Engineer: An exposed isoleucine sits amid the mostly helical site on our target, the ethyl tert-butyl ether degradation protein EthD from Alphaproteobacteria. The binder is a nanobody, numbered sequentially along its chain.

The target sequence is: MIVRQAFFEGAIHSGREDAFKAYVANILMPMWLEFPGIREVRVLYAVERDEGAPAYPMVLWTQYDSREALAKALASPVRYESREATKGLLEMFDGHIHHHVFDLTLRG

The starting nanobody is: QLQLVESGGGLVQAGGSLRLSCTASGSVFLMGWFRQGPGKEREFVAYIFRSRGSPYYADSVKGRFTISRDNAKNTLYLQMNSLKSEDTAVYYCAAISPKSLGDIVWGKGTRVTVSS

How do they meet?

Analyst: All structures and outcomes here are computed, and none of these binders has been made or assayed. That isoleucine, target Ile27, touches binder Leu30, Tyr47, Ile96 and Ile104. Nearby, target Met31 lies against binder Tyr47, Phe49 and Tyr56. Around this hydrophobic patch, binder Arg50, Lys62 and Asp103 form salt bridges with target Glu84, Glu34 and Arg16, respectively.

Engineer: The first step makes two mutations in the binder's CDR3 loop, Ile96Trp and Leu101Tyr. What happens?

Analyst: The variant ranks far worse, so the starting design remains the reference, our best so far. Ile96 rests against target Tyr23 and Ile27, while Leu101 only grazes the target. The variant has no reliable pose, leaving its contacts unknown. Tryptophan may be too bulky here, though either mutation could be responsible.

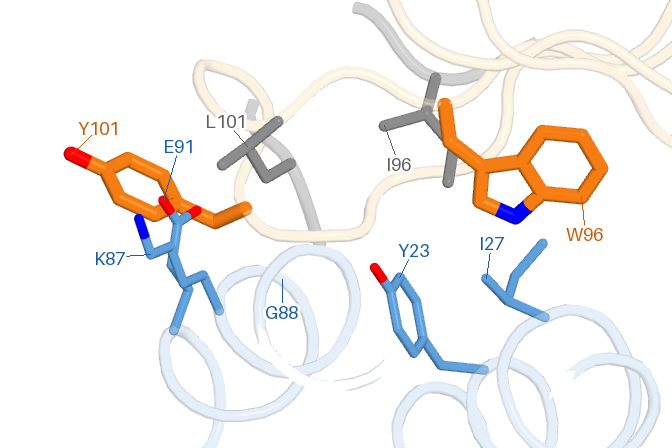
Ile96Trp and Leu101Tyr overlaid on the earlier pose, with old side chains gray, new ones orange, and target residues, including Tyr23, Ile27 and Glu91, blue. Only one of the repeated predictions is pictured each time, with dashes for its possible hydrogen bonds; the text follows the consensus of the predictions, so the two can differ.

Engineer: What about Arg50Trp and Arg52Gly, in CDR2?

Analyst: Predicted affinity rises sharply, and this becomes the reference. Arg50's salt bridge to target Glu84 disappears, and Trp50 finds no lasting partner. Arg52 has none to lose, and Gly52 only brushes target Glu81. These contacts do not explain the gain.

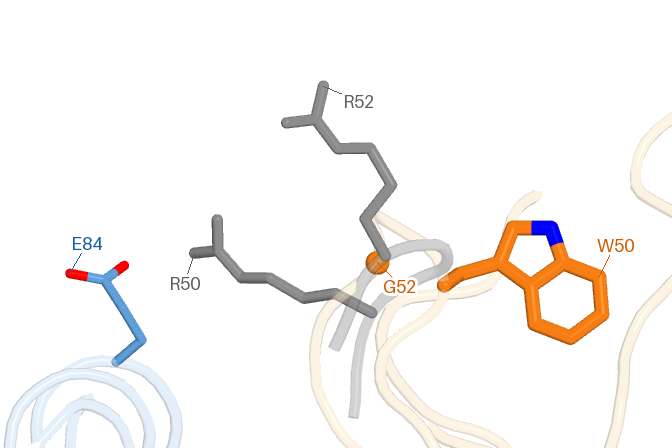
Arg50Trp and Arg52Gly with target Glu84.

Engineer: How do Leu30Gly and Tyr56Lys fare?

Analyst: They are predicted to destabilize the complex severely and are dropped. Leu30, in CDR1, touches target Ile27. Tyr56, at the end of CDR2, lies across target Met31, Glu34, Val78 and Glu81, hydrogen bonding to Glu81. The variant cannot be placed with confidence. Lysine might seem suited to those glutamates, but it lacks the ring's broad surface, and glycine removes a side chain altogether.

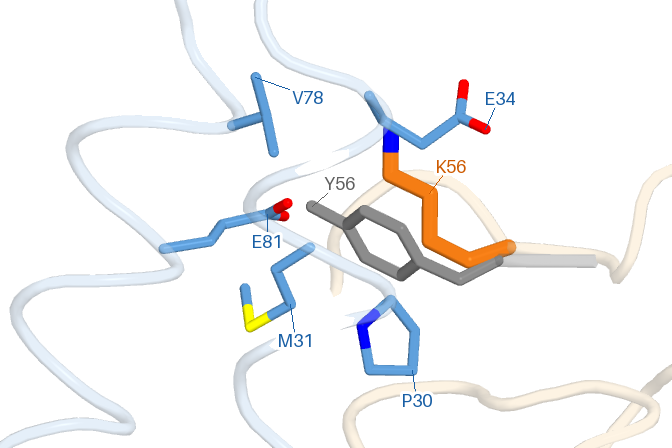
Tyr56Lys overlaid on the earlier pose, beside target Met31, Glu34, Val78 and Glu81.

Engineer: And Phe49Gly with Pro98Ile?

Analyst: That design is far less likely to bind, by the model, so the reference stands. Phe49 in CDR2 covers target Met31, Glu81 and Ala85, whereas Pro98 in CDR3 has no persistent contact. No dependable pose emerges. Removing the ring plausibly leaves a gap, and replacing proline could also loosen its loop.

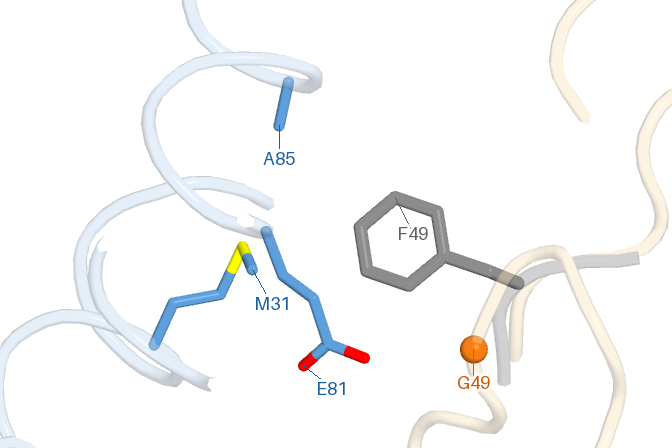
Phe49Gly overlaid on the earlier pose, near target Met31, Glu81 and Ala85.

Engineer: The next step pairs Leu30Met with Tyr47Asn. What follows?

Analyst: It ranks worse and is set aside. Met30 keeps leucine's contact with target Ile27. Tyr47, at the start of CDR2, hydrogen bonds to the Ile27 backbone and presses against target Ile27, Pro30 and Met31, but Asn47 scarcely reaches Ile27 and Met31. That loss is the likelier cause, apparently outweighing new contacts from binder Phe49 to target Glu84 and from the binder's Ser54 backbone to target Glu81.

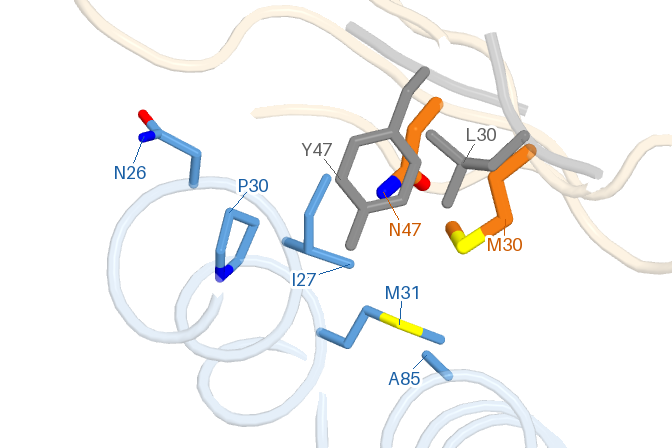
Leu30Met and Tyr47Asn with target Ile27, Pro30 and Met31.

Engineer: What do Leu101Gln and Gly102Leu do?

Analyst: They are expected to reduce affinity greatly, and neither is kept. Leu101 hydrogen bonds through its backbone to target Glu91, while Gly102 lightly touches target Arg16, Tyr23, Gly88, Glu91 and Met92. The variant's placement is uncertain, but leucine may crowd a space that glycine fits, or distort the loop.

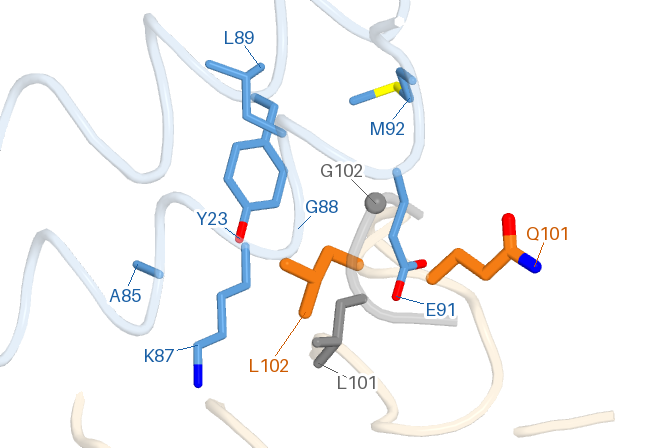
Leu101Gln and Gly102Leu overlaid on the earlier pose, by target Tyr23, Gly88, Glu91 and Met92.

Engineer: How about Gly52Ser with Ser100Arg?

Analyst: This pair ranks better and becomes the reference. Where Gly52 merely brushes target Glu81, Ser52 hydrogen bonds to it, and binder Ser54 gains a bond to it too. Binder position 100 only grazes target Glu91 with either residue. Small hydroxyl donors suit a carboxylate, so Ser52 is the more plausible contributor, though this step does not isolate it.

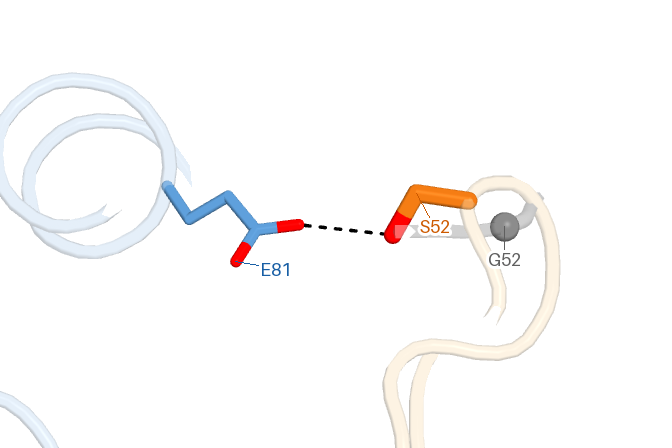
Gly52Ser beside target Glu81.

Engineer: What comes of Arg100Lys and Ile104Asn?

Analyst: Predicted affinity falls steeply, leaving the reference unchanged. Arg100 hardly touches target Glu91, and lysine preserves its charge. Ile104, late in CDR3, sits against target Tyr23 and Ile27. There is no trustworthy new pose, but a polar amide on that hydrophobic surface seems the larger disruption.

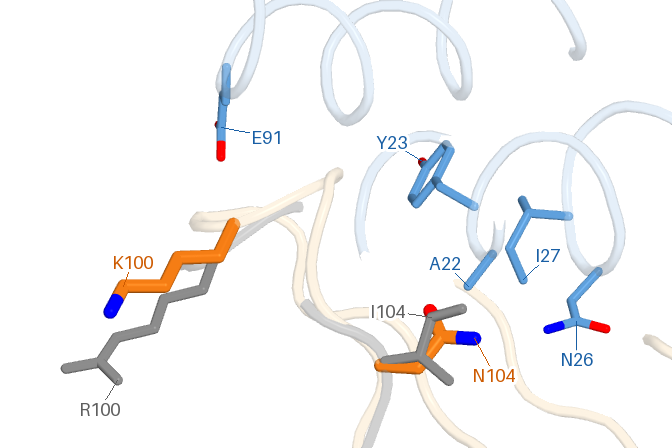
Arg100Lys and Ile104Asn overlaid on the earlier pose, with target Tyr23, Ile27 and Glu91.

Engineer: And Ser54Thr together with Ile104His?

Analyst: The design ranks far worse and is discarded, with no clear binding arrangement. Threonine retains a hydroxyl like the one Ser54 offers target Glu81, although its extra methyl could interfere. Histidine puts a flat, polar ring where isoleucine meets target Tyr23 and Ile27, probably a poor match.

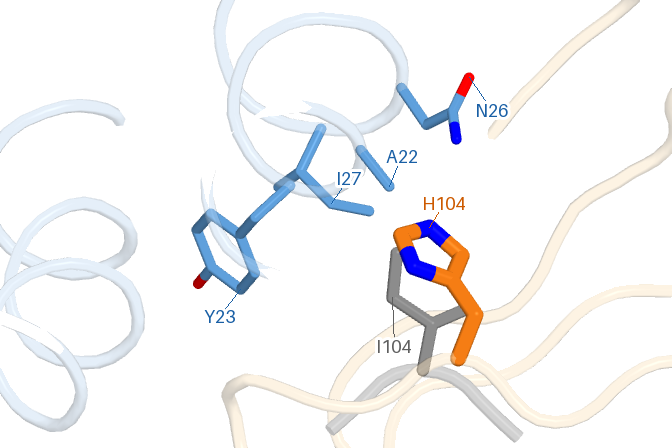
Ile104His near target Ala22, Tyr23, Asn26 and Ile27.

Engineer: What is the result of Tyr47His with Ile104Arg?

Analyst: Binding becomes much less likely, by the model, and the reference holds. Both original residues touch target Ile27, with Tyr47 also bonding to its backbone. The new contacts cannot be assigned reliably. Histidine has less reach than tyrosine, and arginine brings charge to a nonpolar patch, so both may contribute.

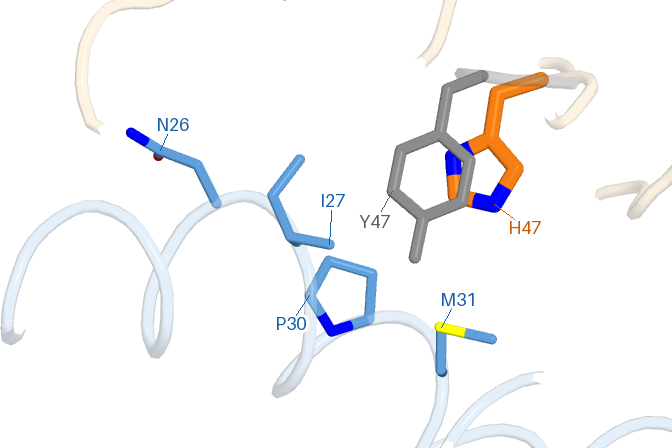
Tyr47His with target Asn26, Ile27, Pro30 and Met31.

Engineer: Where do Tyr56Asp and Asp103Ser lead?

Analyst: To a large drop in predicted affinity, so neither carries forward. In the reference, Tyr56 covers target Met31, Glu34 and Val78 and bonds to Glu81, while Asp103 pairs with target Arg16. The variant lacks a convincing pose. Aspartate would face two like charges without the ring's packing, and serine cannot preserve the salt bridge.

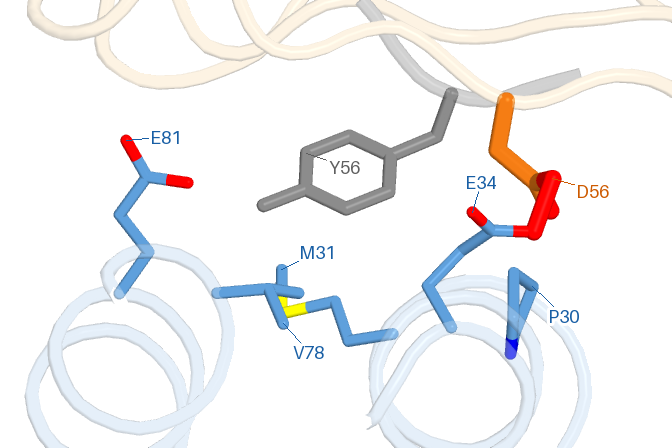
Tyr56Asp among target Met31, Glu34, Val78 and Glu81.

Engineer: The next step combines Pro55Thr and Arg100Ser. How does it do?

Analyst: It is predicted to stabilize the complex and becomes the reference. Neither proline nor threonine at CDR2 position 55 holds a target contact, and the restored Ser100 grazes target Glu91 as arginine does. Elsewhere, binder Phe49 gains contact with target Ala85. CDR2 may settle differently without proline, but the mutated residues' own contacts offer no explanation.

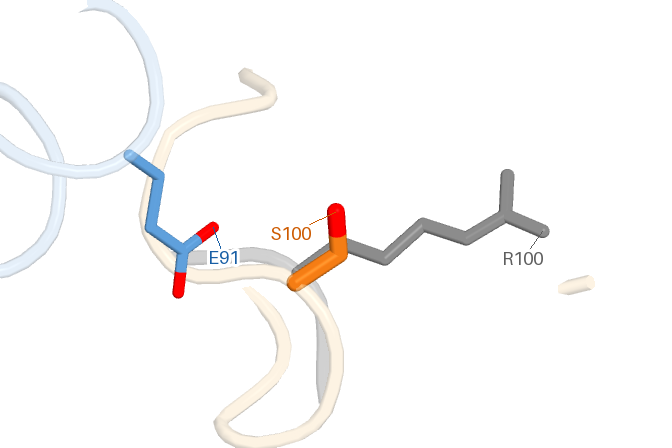
Arg100Ser beside target Glu91.

Engineer: What about Phe49Ile and Gly102Ser?

Analyst: They are expected to reduce affinity and are not retained. Phe49 spans target Met31, Glu81 and Ala85, while Ile49 reaches only Met31. Ser102 keeps glycine's backbone hydrogen bond to target Glu91, adds a side-chain bond to it, and nestles against target Gly88, Glu91 and Met92. Those additions may fail to repay the lost ring, or may carry a strain of their own.

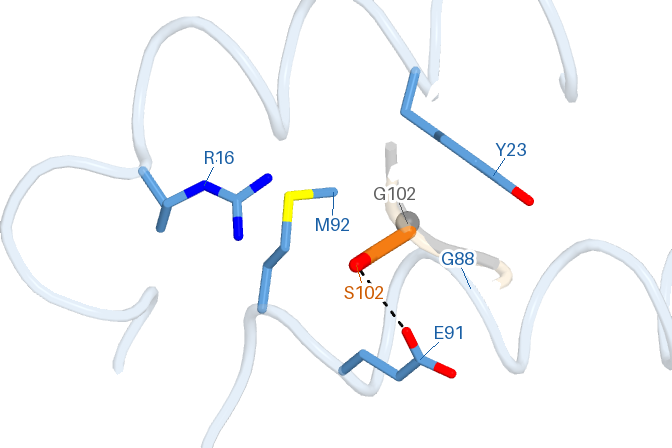
Gly102Ser with target Gly88, Glu91 and Met92.

Engineer: How do Ser54Tyr and Ile104Leu compare with the reference?

Analyst: They rank far worse, so it stays. Tyr54 leans on target Pro77 and Glu81 but loses serine's hydrogen bond to Glu81. Leu104 keeps target Ile27 while trading Tyr23 for Asn26. This suggests that branching matters at binder position 104 as well as hydrophobicity, although the lost hydrogen bond could also account for the decline.

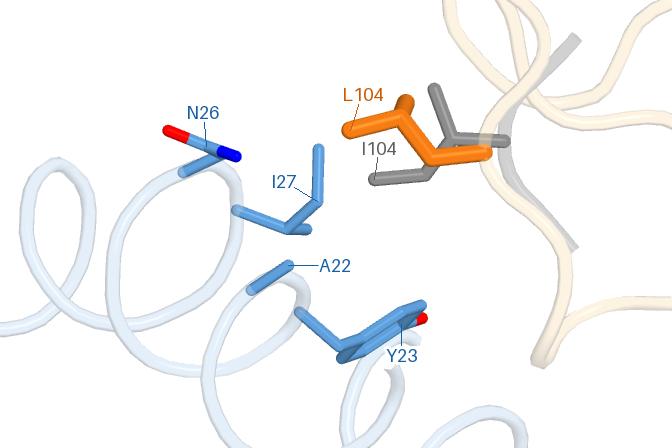
Ile104Leu near target Tyr23, Asn26 and Ile27.

Engineer: And Leu101Phe with Ile104Phe?

Analyst: Strong destabilization of the complex is predicted, and both mutations are dropped. The reference's Leu101 backbone bonds to target Tyr23 and Glu91, and Ile104 contacts target Tyr23 and Ile27. The variant has no well-defined pose. Phenylalanine is hydrophobic too, but the larger rings may keep CDR3 from seating.

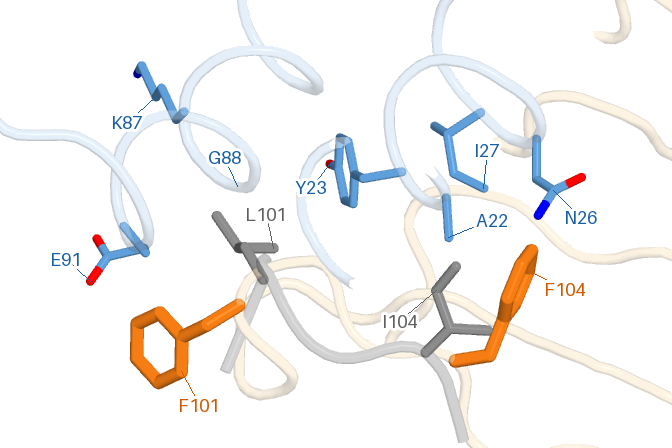
Leu101Phe and Ile104Phe with target Tyr23, Ile27, Gly88 and Glu91.

Engineer: What happens with Phe49Leu and Gly102Ala?

Analyst: Predicted affinity falls, and the reference is kept. Leu49 retains target Met31 and Glu81 but loses Ala85. Ala102 preserves the backbone bond to target Glu91 and adds packing against Glu91 and Met92. Binder Tyr56 gains target Pro30, while binder Ile104 loses target Tyr23. Reduced coverage at position 49 or a nudged CDR3 could be responsible.

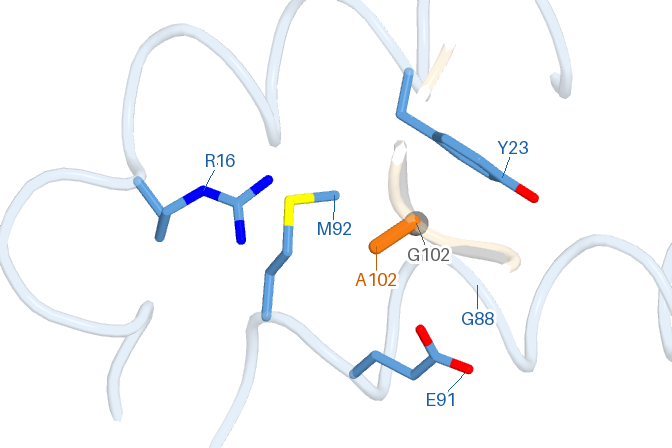
Gly102Ala with target Tyr23, Glu91 and Met92.

Engineer: Which design is best overall?

Analyst: The one carrying Arg50Trp, Arg52Ser and Pro55Thr relative to the start, with position 100 back at serine. It ranks far better than the starting nanobody, and its interface is predicted with confidence.

Its sequence is: QLQLVESGGGLVQAGGSLRLSCTASGSVFLMGWFRQGPGKEREFVAYIFWSSGSTYYADSVKGRFTISRDNAKNTLYLQMNSLKSEDTAVYYCAAISPKSLGDIVWGKGTRVTVSS

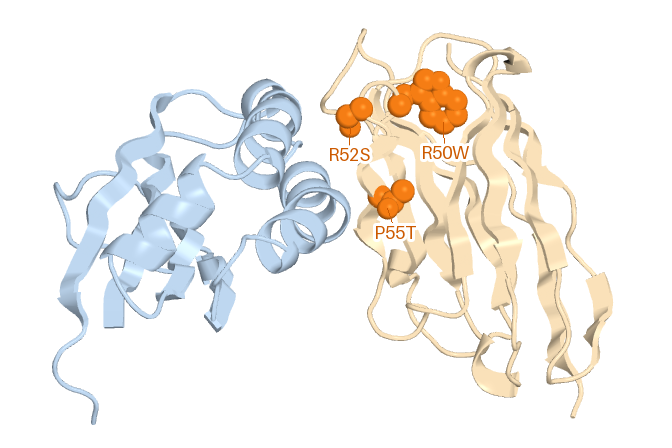
The final complex, with the target pale blue, the binder pale orange and side chains that differ from the start as orange spheres.

Engineer: So what does this target want from a binder?

Analyst: The predictions favor close hydrophobic coverage of target Tyr23, Ile27 and Met31. On the binder, that means aliphatic Leu30, Ile96 and Ile104 alongside aromatic Tyr47, Phe49 and Tyr56, with both tyrosines also donating hydrogen bonds. Framework Phe34 and Phe44 extend the coverage to target Asn26 and Pro30.

At the rim, the favored design offers serines at 52 and 54 to target Glu81, the Leu101 and Gly102 backbone to target Glu91, and Lys62 and Asp103 to target Glu34 and Arg16.

Because the mutations come in pairs, individual preferences are inferences. Still, the predictions argue against shrinking the binder's central aromatics, putting charge at 56, enlarging Ile96 or Gly102, or replacing Ile104, even with leucine. They favor keeping that core intact and adjusting the CDR2 residues at its edge.